The binder, a nanobody, covered a sheet of strands and the adjoining loops on a fibronectin type III domain-containing protein from Nitrosopumilus. This surface mixed aliphatic and aromatic side chains with polar groups and several lysines. Every effect on binding described here, like every structure, came from a computed assessment of the interface rather than from an experiment.

Target sequence: MLFTLVVILNFDDVHAQPLQEVNADVIEFDGTFATVKISWNDNGASYYKVGCVSCMPNLSDTTTENLMVLANVASFADGNALLYVIAYDDADEIISAKQVMVKLK

Starting nanobody: QWQLVESGGGLVQAGGSLRLSCTASGFTSDFFLMGWYRQTAGNEREWVAFISFDGETHYADSVKGRFTISRDNAKNTVYLQMNSLKPEDTAVYYCAAFDLRTVSFSWGQGTPVTVSS

This is the structural model for those sequences.
């Protein structure tokens, strides 16, 4: 397995800004599932995928906005939910990604 | 197809330390999380730690401050340094990779860890 970093660009490359300021806010929680608002800075991507590593089954959905409201978010056993945002260019290549952990319980 | 191979498990006294390793090969994607889950008999696998491709780390509350996940890109290897081990840490530890593009897991075969009181 190669661990590929978002590369340090030479001056000829134009690279979208890294995803930053990724925030997750729990809107509702029923004791098992949460509705979570995930938001981030505009980094020049064509679209984003937002998903949930802790969910069973794993959830993901796409948006062209800089935010998404995910329903049915579940946590790991300890109450932490692990979410991610992936930024894609117009060729469907991943240009940046960021994870965020949020405590549900 | 890519494979994850764990090593470093064994028997250790409570309060002791172990270092687990997971070496990856055969992968076709550059964007995934790597980490560790653990499983005791009769229970579901429990998440322990993740390290992302950019080096960010996340830990389960039960292991924060005791376990450290790290990686060596030159060796395609992820490590779990487990300190201050408790009998409750006894489990089969599985290396896991989560591919962000395909939204799917790949798993190693597991390495047993026994912490005696």
């Amino acid at each position: 397995m190669l661990f590929t970093l978002v590369v340090i660009l030479n001056f000829d490359d134009v690279h979208a800004q890294p995803l930053q300021e990724v925030n997750a806010d729990v809107i509702e929680f029923d004791g098992t599932f949460a509705t979570v608002k995930i938001s981030w800075n505009d980094n020049g991507a064509s679209y984003y995928k937002v998903g949930c590593v802790s969910c069973m089954p794993n959830l993901s959905d796409t948006t062209t906005e800089n935010l998404m409201v995910l329903a049915n978010v579940a946590s790991f056993a300890d109450g932490n939910a692990l979410l991610y945002v992936i930024a894609y260019d117009d060729a469907d290549e991943i240009i940046s990604a960021k994870q965020v952990m949020v405590k549900l319980k | 197809q890519w494979q994850l191979v764990e090593s470093g498990g064994g028997l250790v006294q409570a309060g002791g330390s172990l270092r687990l390793s997971c070496t990856a090969s055969g992968f076709t994607s550059d964007f995934f999380l790597m980490g560790w889950y653990r499983q005791t008999a009769g229970n579901e696998r429990e998440w322990v730690a993740f390290i992302s491709f950019d080096g960010e780390t996340h830990y389960a509350d039960s292991v924060k401050g005791r376990f450290t996940i790290s990686r060596d890109n030159a060796k395609n290897t992820v490590y779990l340094q487990m300190n201050s081990l408790k009998p409750e840490d006894t489990a089969v530890y599985y290396c896991a990779a989560f591919d962000l593009r395909t939204v799917s897991f790949s798993w190693g075969q597991g390495t047993p860890v026994t912490v005696s009181s």

Residues are numbered sequentially along each chain, not by an antibody scheme. All mutations were in the binder, and each variant was compared with the baseline, the best design up to that point.

## Variant 1: positions 50 and 105

The first variant had aspartate in place of Phe50 in CDR2 and tyrosine in place of Phe105 in CDR3. Phe50 had rested against the target's Val53, Phe76 and Leu82, and Phe105 against its Asn58. The pair ranked far lower and was dropped.

The binder shifted, with Asp50 hydrogen-bonding to target Gln99 and Tyr105 meeting target Val53. Putting a charge on a hydrophobic patch was probably costly, though the two mutations were not separated.

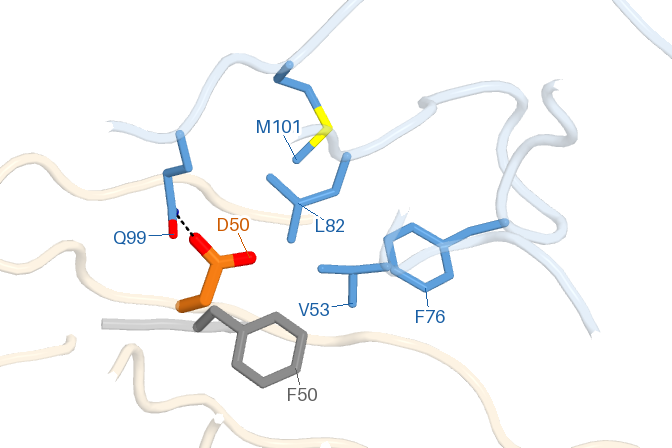
Aspartate (orange) in place of Phe50 (gray), with target Val53, Phe76, Leu82, Gln99 and Met101 in blue. These views use one predicted model apiece and draw its polar contacts as dashes; the text counts only contacts that most of the models share.

## Variant 2: positions 27 and 31

CDR1 received isoleucine in place of Phe27, which had no lasting target contact, and methionine in place of Phe31, which lay against target Ile94. Predicted binding was reduced, so neither was kept.

Met31 still reached target Ile94, and Ile27 found no partner. Binder Arg101 lost a backbone hydrogen bond to target Lys49, but the local contacts offered no clear explanation.

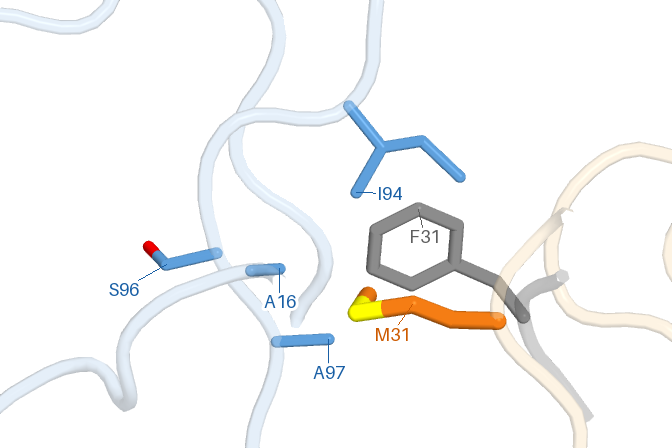
Methionine in place of Phe31, near target Ile94, Ser96 and Ala97.

## Variant 3: positions 33 and 53

Next came glutamine in place of Leu33 in CDR1 and serine in place of Phe53 in CDR2. The leucine had touched target Val53 and Gln99, and the phenylalanine target Ala97. This variant came out far behind in the prediction and was set aside.

The binder could no longer be placed reliably. Both mutations traded hydrophobic surface for polar groups, and either may have been responsible.

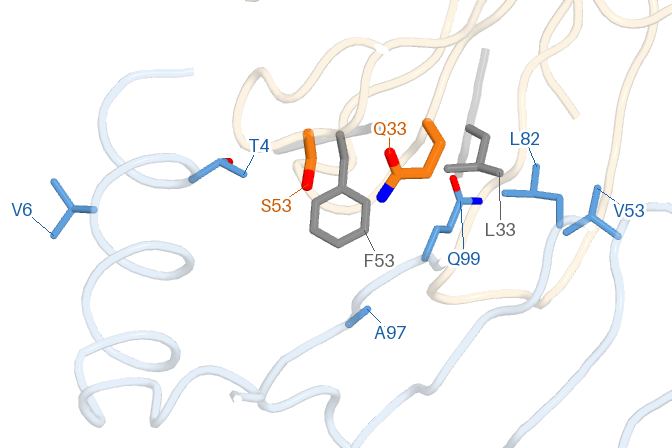
Glutamine in place of Leu33 and serine in place of Phe53, with target Val53, Leu82, Ala97 and Gln99.

## Variant 4: position 98

In CDR3, threonine was put in place of Phe98, whose ring had contacted target Val53, Asn58 and Tyr84. The mutation was predicted to be very harmful, and Phe98 stayed.

No trustworthy arrangement of the complex emerged. A short, branched side chain presumably could not span the surface that the ring had covered.

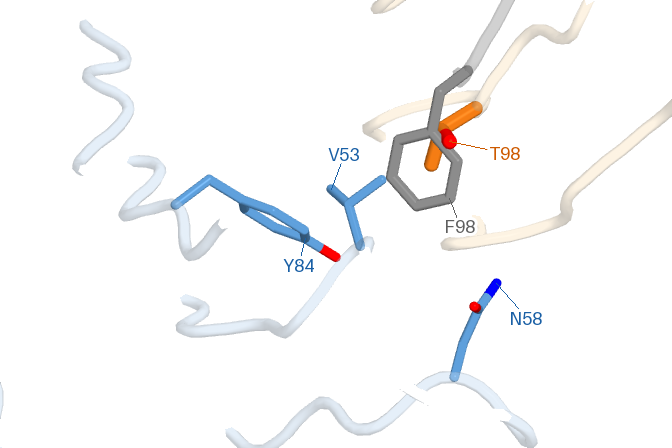
Threonine in place of Phe98, with target Val53, Asn58 and Tyr84.

## Variant 5: positions 53 and 58

CDR2 took arginine in place of Phe53, which had covered target Ala97, and tyrosine in place of His58, which had leaned on target Leu82 and Met101. The variant ranked higher and became the baseline.

Arg53 only grazed target Ala97, while Tyr58 lay against target Gln99 and Met101 and hydrogen-bonded to the glutamine. The binder also moved, bringing its Phe32 onto target Tyr84, Ala97 and Lys98 and taking its Phe31 off target Ile94. The tyrosine was a plausible source of the gain, but its effect was not isolated.

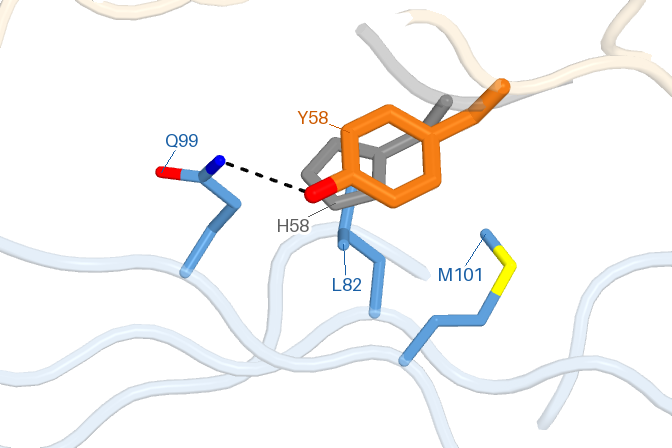
Tyrosine in place of His58, with target Leu82, Gln99 and Met101.

## Variant 6: position 103

This variant carried glutamate in place of Val103, a CDR3 residue that in the baseline made only a backbone hydrogen bond to target Asn58. Predicted binding was improved, and the glutamate was carried forward.

Glu103 kept that bond and added a salt bridge to target Lys49 and hydrogen bonds to target Ser60 and Tyr84. Binder Leu100 also settled against that tyrosine. A carboxylate seemed well matched to this cluster of amine and hydroxyl groups, with which a valine side chain cannot bond.

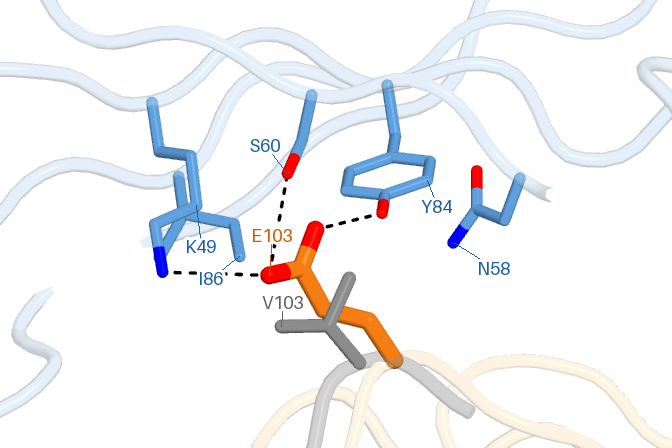
Glutamate in place of Val103, with target Lys49, Asn58, Ser60 and Tyr84.

## Variant 7: positions 32 and 58

Proline went in place of both Phe32 and Tyr58. Phe32 had contacted target Tyr84 and the stretch from Ala97 to Gln99, and Tyr58 had engaged target Gln99 and Met101. Predicted binding was greatly reduced, and the baseline stood.

The binder's position became uncertain. Proline restricts the backbone and lacks an amide hydrogen, so local distortion may have compounded the loss of the aromatic rings.

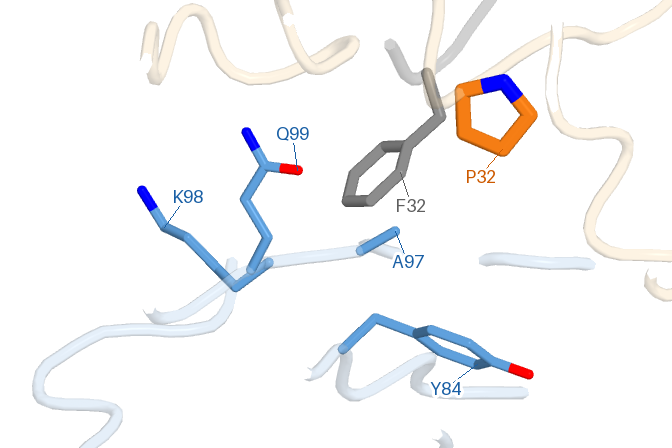
Proline in place of Phe32, with target Tyr84, Ala97, Lys98 and Gln99.

## Variant 8: positions 52 and 58

Here CDR2 had isoleucine in place of Ser52 and phenylalanine in place of Tyr58. Both old residues had hydrogen-bonded to target Gln99, and the tyrosine had also covered target Met101. The pair came out behind in the prediction and was not kept.

Both new side chains touched target Gln99 without bonding to it, and Phe58 also met target Leu82 and Met101. Nonpolar neighbours may have suited the glutamine poorly, although binder Leu33 also lost its hold on target Val53 and Leu82.

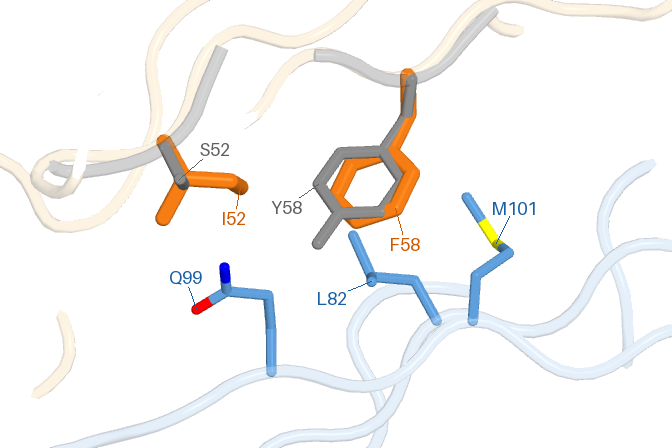
Isoleucine in place of Ser52 and phenylalanine in place of Tyr58, with target Leu82, Gln99 and Met101.

## Variant 9: positions 52 and 58

The same partners of target Gln99 were changed again, with aspartate in place of Ser52 and tryptophan in place of Tyr58. The combination ranked lower and was discarded.

Asp52 preserved a hydrogen bond to target Gln99, whereas Trp58 lay on target Gln99 and Met101 without one. Binder Asp54 lost its salt bridge to target Lys98, perhaps disturbed by a second carboxylate nearby. Neither mutation could be blamed alone.

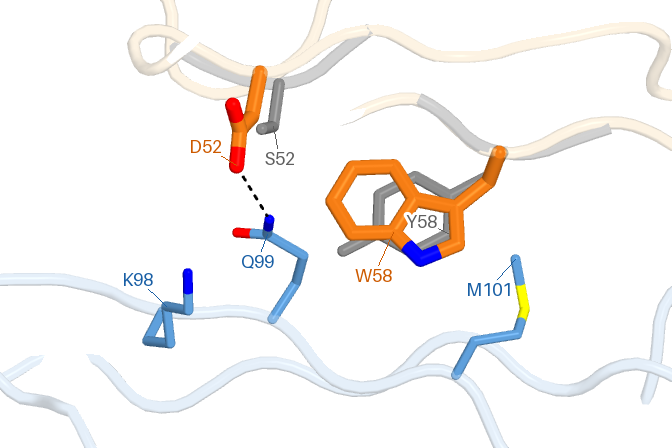
Aspartate in place of Ser52 and tryptophan in place of Tyr58, with target Lys98, Gln99 and Met101.

## Variant 10: position 30

Arginine in place of Asp30 reversed a charge in CDR1, at a residue with no persistent target contact. Predicted binding was essentially unchanged, and Asp30 remained.

The arginine did not engage the target either, which probably explained the indifference.

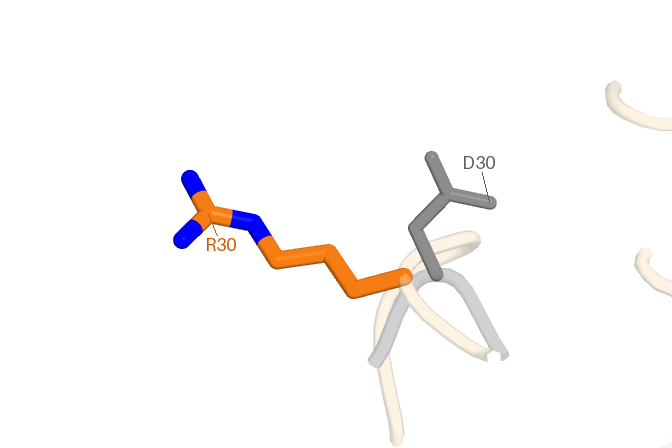
Arginine in place of Asp30, with no target residue near enough to be drawn.

## Variant 11: positions 32 and 54

Tyrosine was introduced in place of both Phe32 and Asp54. The phenylalanine had lain across target Tyr84 and Ala97 to Gln99, and the CDR2 aspartate had bonded to target Lys98 and Gln99. The pair was predicted to be harmless but offered no gain, so the baseline was retained.

Tyr32 made no stable contact and Tyr54 merely brushed target Ala97, while binder Phe31 took up target Ile94, Ser96 and Ala97, possibly in compensation. Binder Ser52 and Tyr58 both lost their hydrogen bonds to target Gln99, suggesting that those bonds were not indispensable.

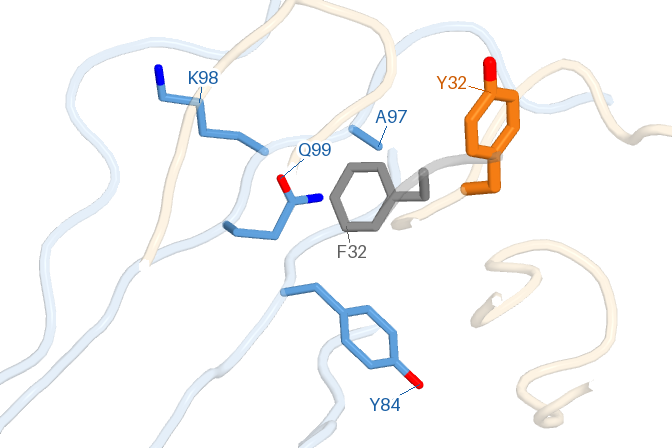
Tyrosine in place of Phe32, with target Tyr84, Ala97, Lys98 and Gln99.

## Variant 12: positions 58 and 100

Threonine in place of Tyr58 was combined with serine in place of Leu100. The tyrosine had sat on target Gln99 and Met101, and the CDR3 leucine on target Tyr84, Ile86 and Ile94. This design ranked much lower and went no further.

Thr58 still hydrogen-bonded to target Gln99 and touched target Met101, but Ser100 only skimmed target Lys49, Tyr88 and Ile94. Lost packing at one or both positions was the likely cause.

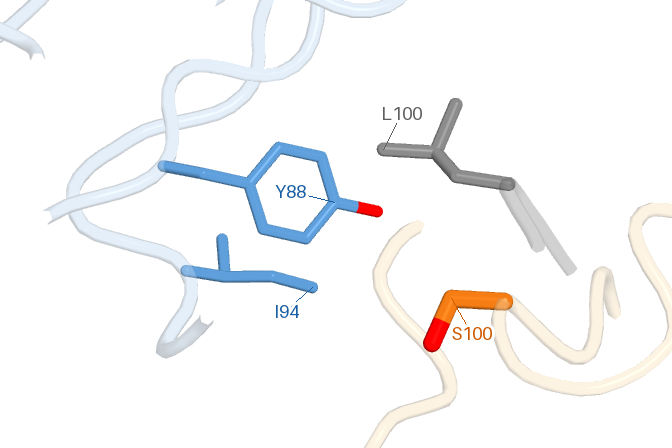
Serine in place of Leu100, with the old binder laid onto the new pose, beside target Tyr88 and Ile94.

## Variant 13: positions 33 and 103

This variant had glutamine in place of Leu33, which had contacted target Val53 and Leu82, and valine in place of Glu103, which had bonded to target Lys49, Asn58, Ser60 and Tyr84. Predicted binding was sharply reduced, and both mutations were dropped.

There was no dependable model of the interface. Valine had already ranked below glutamate here, and both variants containing Gln33 lacked a reliable pose, which hinted at a need for a hydrophobic residue at position 33.

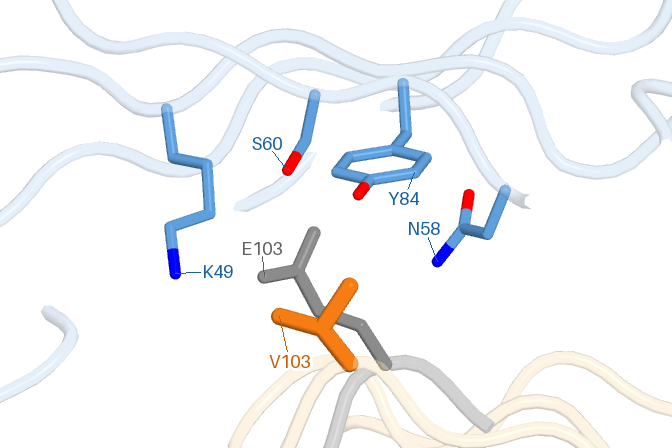
Valine in place of Glu103, with target Lys49, Asn58, Ser60 and Tyr84.

## Variant 14: position 103

Arginine was then tried in place of Glu103, the partner of target Lys49, Ser60 and Tyr84. It was predicted to be harmful, so the glutamate stayed.

Arg103 kept the backbone bond to target Asn58 and lay along target Lys49, Tyr84 and Ile86. The salt bridge and side-chain hydrogen bonds were gone, however, and a positive charge now sat beside the lysine. Charge and bonding apparently mattered more here than bulk.

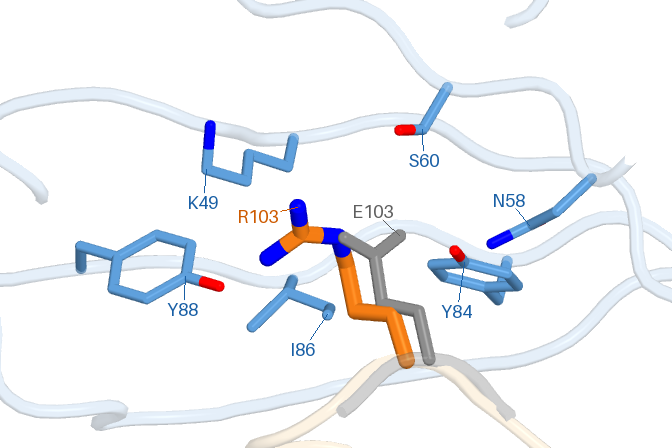
Arginine in place of Glu103, with target Lys49, Asn58, Ser60, Tyr84 and Ile86.

## Variant 15: position 101

CDR3 received phenylalanine in place of Arg101, which had made only glancing contact with target Ile94. The variant ranked about level with the baseline and was not adopted.

Phe101 settled onto that isoleucine, and binder Phe31 gained contacts as its neighbour Phe32 lost them. The rearrangement seemed to exchange one set of contacts for another of similar worth.

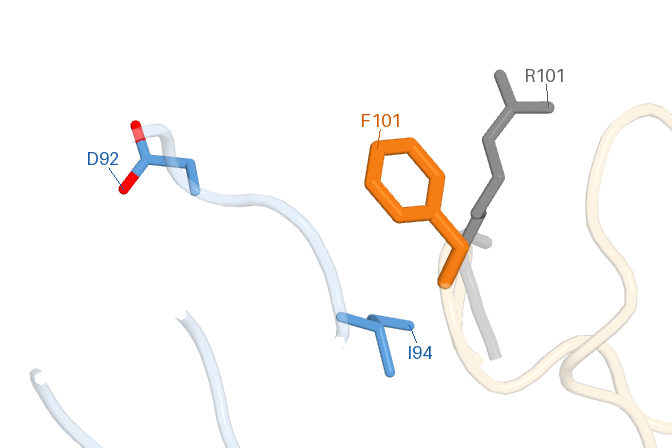
Phenylalanine in place of Arg101, with target Asp92 and Ile94.

## Variant 16: position 58

Glutamate was put in place of Tyr58, which had covered target Gln99 and Met101 and hydrogen-bonded to the former. The mutation came out behind in the prediction, leaving the baseline as it was.

Glu58 touched only target Met101, and binder Phe50 lost contact with target Phe76. An uncharged ring probably suited this partly hydrophobic site better than a carboxylate did.

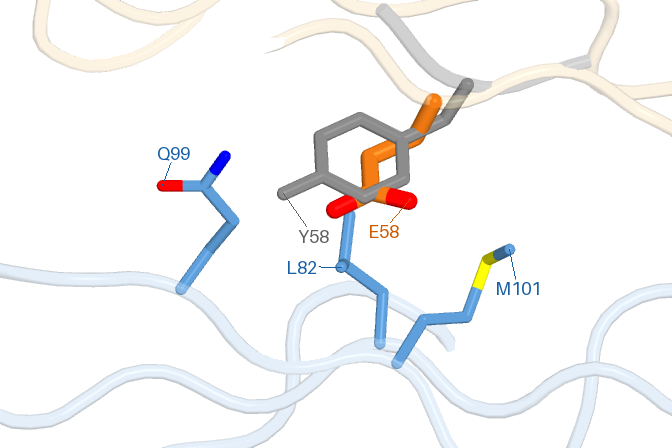
Glutamate in place of Tyr58, with target Leu82, Gln99 and Met101.

## Variant 17: positions 53 and 100

Phenylalanine in place of Arg53, a return to the starting residue, was paired with tyrosine in place of Leu100. The arginine had scarcely reached target Ala97, and the leucine had rested on target Tyr84, Ile86 and Ile94. The pair came out ahead in the prediction, and both were kept.

Phe53 again covered target Ala97. Tyr100 lay against target Tyr84, Ile86 and Ala97 and hydrogen-bonded to target Gln99. Binder Phe31 moved onto target Ile94 and Ser96 as binder Phe32 gave up contacts. Fuller aromatic coverage around the small alanine may have helped, but the credit could not be divided.

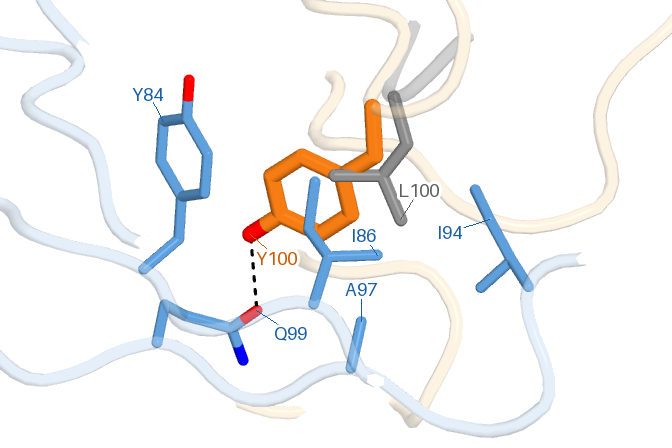
Tyrosine in place of Leu100, with target Tyr84, Ile86, Ile94, Ala97 and Gln99.

## The best design

Variant 17 was the best overall and ranked far higher than the start. It differed from the start by tyrosine in place of His58, tyrosine in place of Leu100 and glutamate in place of Val103, and its interface was modelled with confidence.

Final sequence: QWQLVESGGGLVQAGGSLRLSCTASGFTSDFFLMGWYRQTAGNEREWVAFISFDGETYYADSVKGRFTISRDNAKNTVYLQMNSLKPEDTAVYYCAAFDYRTESFSWGQGTPVTVSS

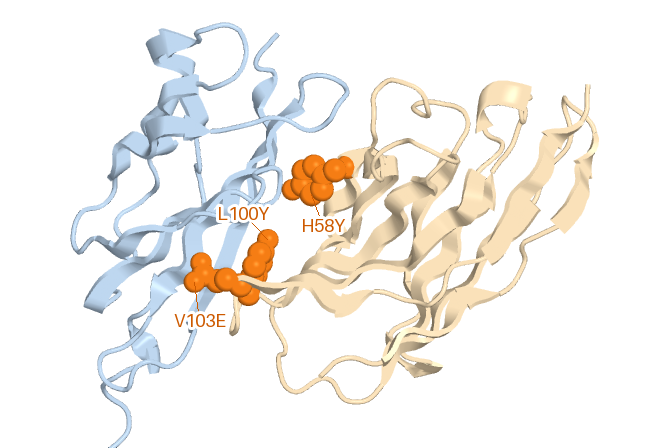
The whole final complex, with the target pale blue, the binder pale orange and the side chains that differ from the start as orange spheres.

## What the target wanted

The predictions favored hydrophobic cover for target Val53, Leu82 and Tyr84, supplied by binder Leu33, Phe50 and Phe98, with the clearest evidence for Phe98. They also favored glutamate at binder position 103, facing target Lys49, Ser60 and Tyr84, and tyrosine at binder position 58, over target Gln99 and Met101. Binder Phe53 and Tyr100 were favored as a pair around target Ala97. In the final model, binder Ser52, Asp54 and Glu56 provided polar partners for target Lys98 and Gln99.

The changes to avoid, on these predictions, were small or polar replacements in the hydrophobic core, a positive charge at binder position 103, a negative one at 58, and prolines together at 32 and 58. Binder positions 30 and 101 tolerated the mutations tried but gained nothing from them.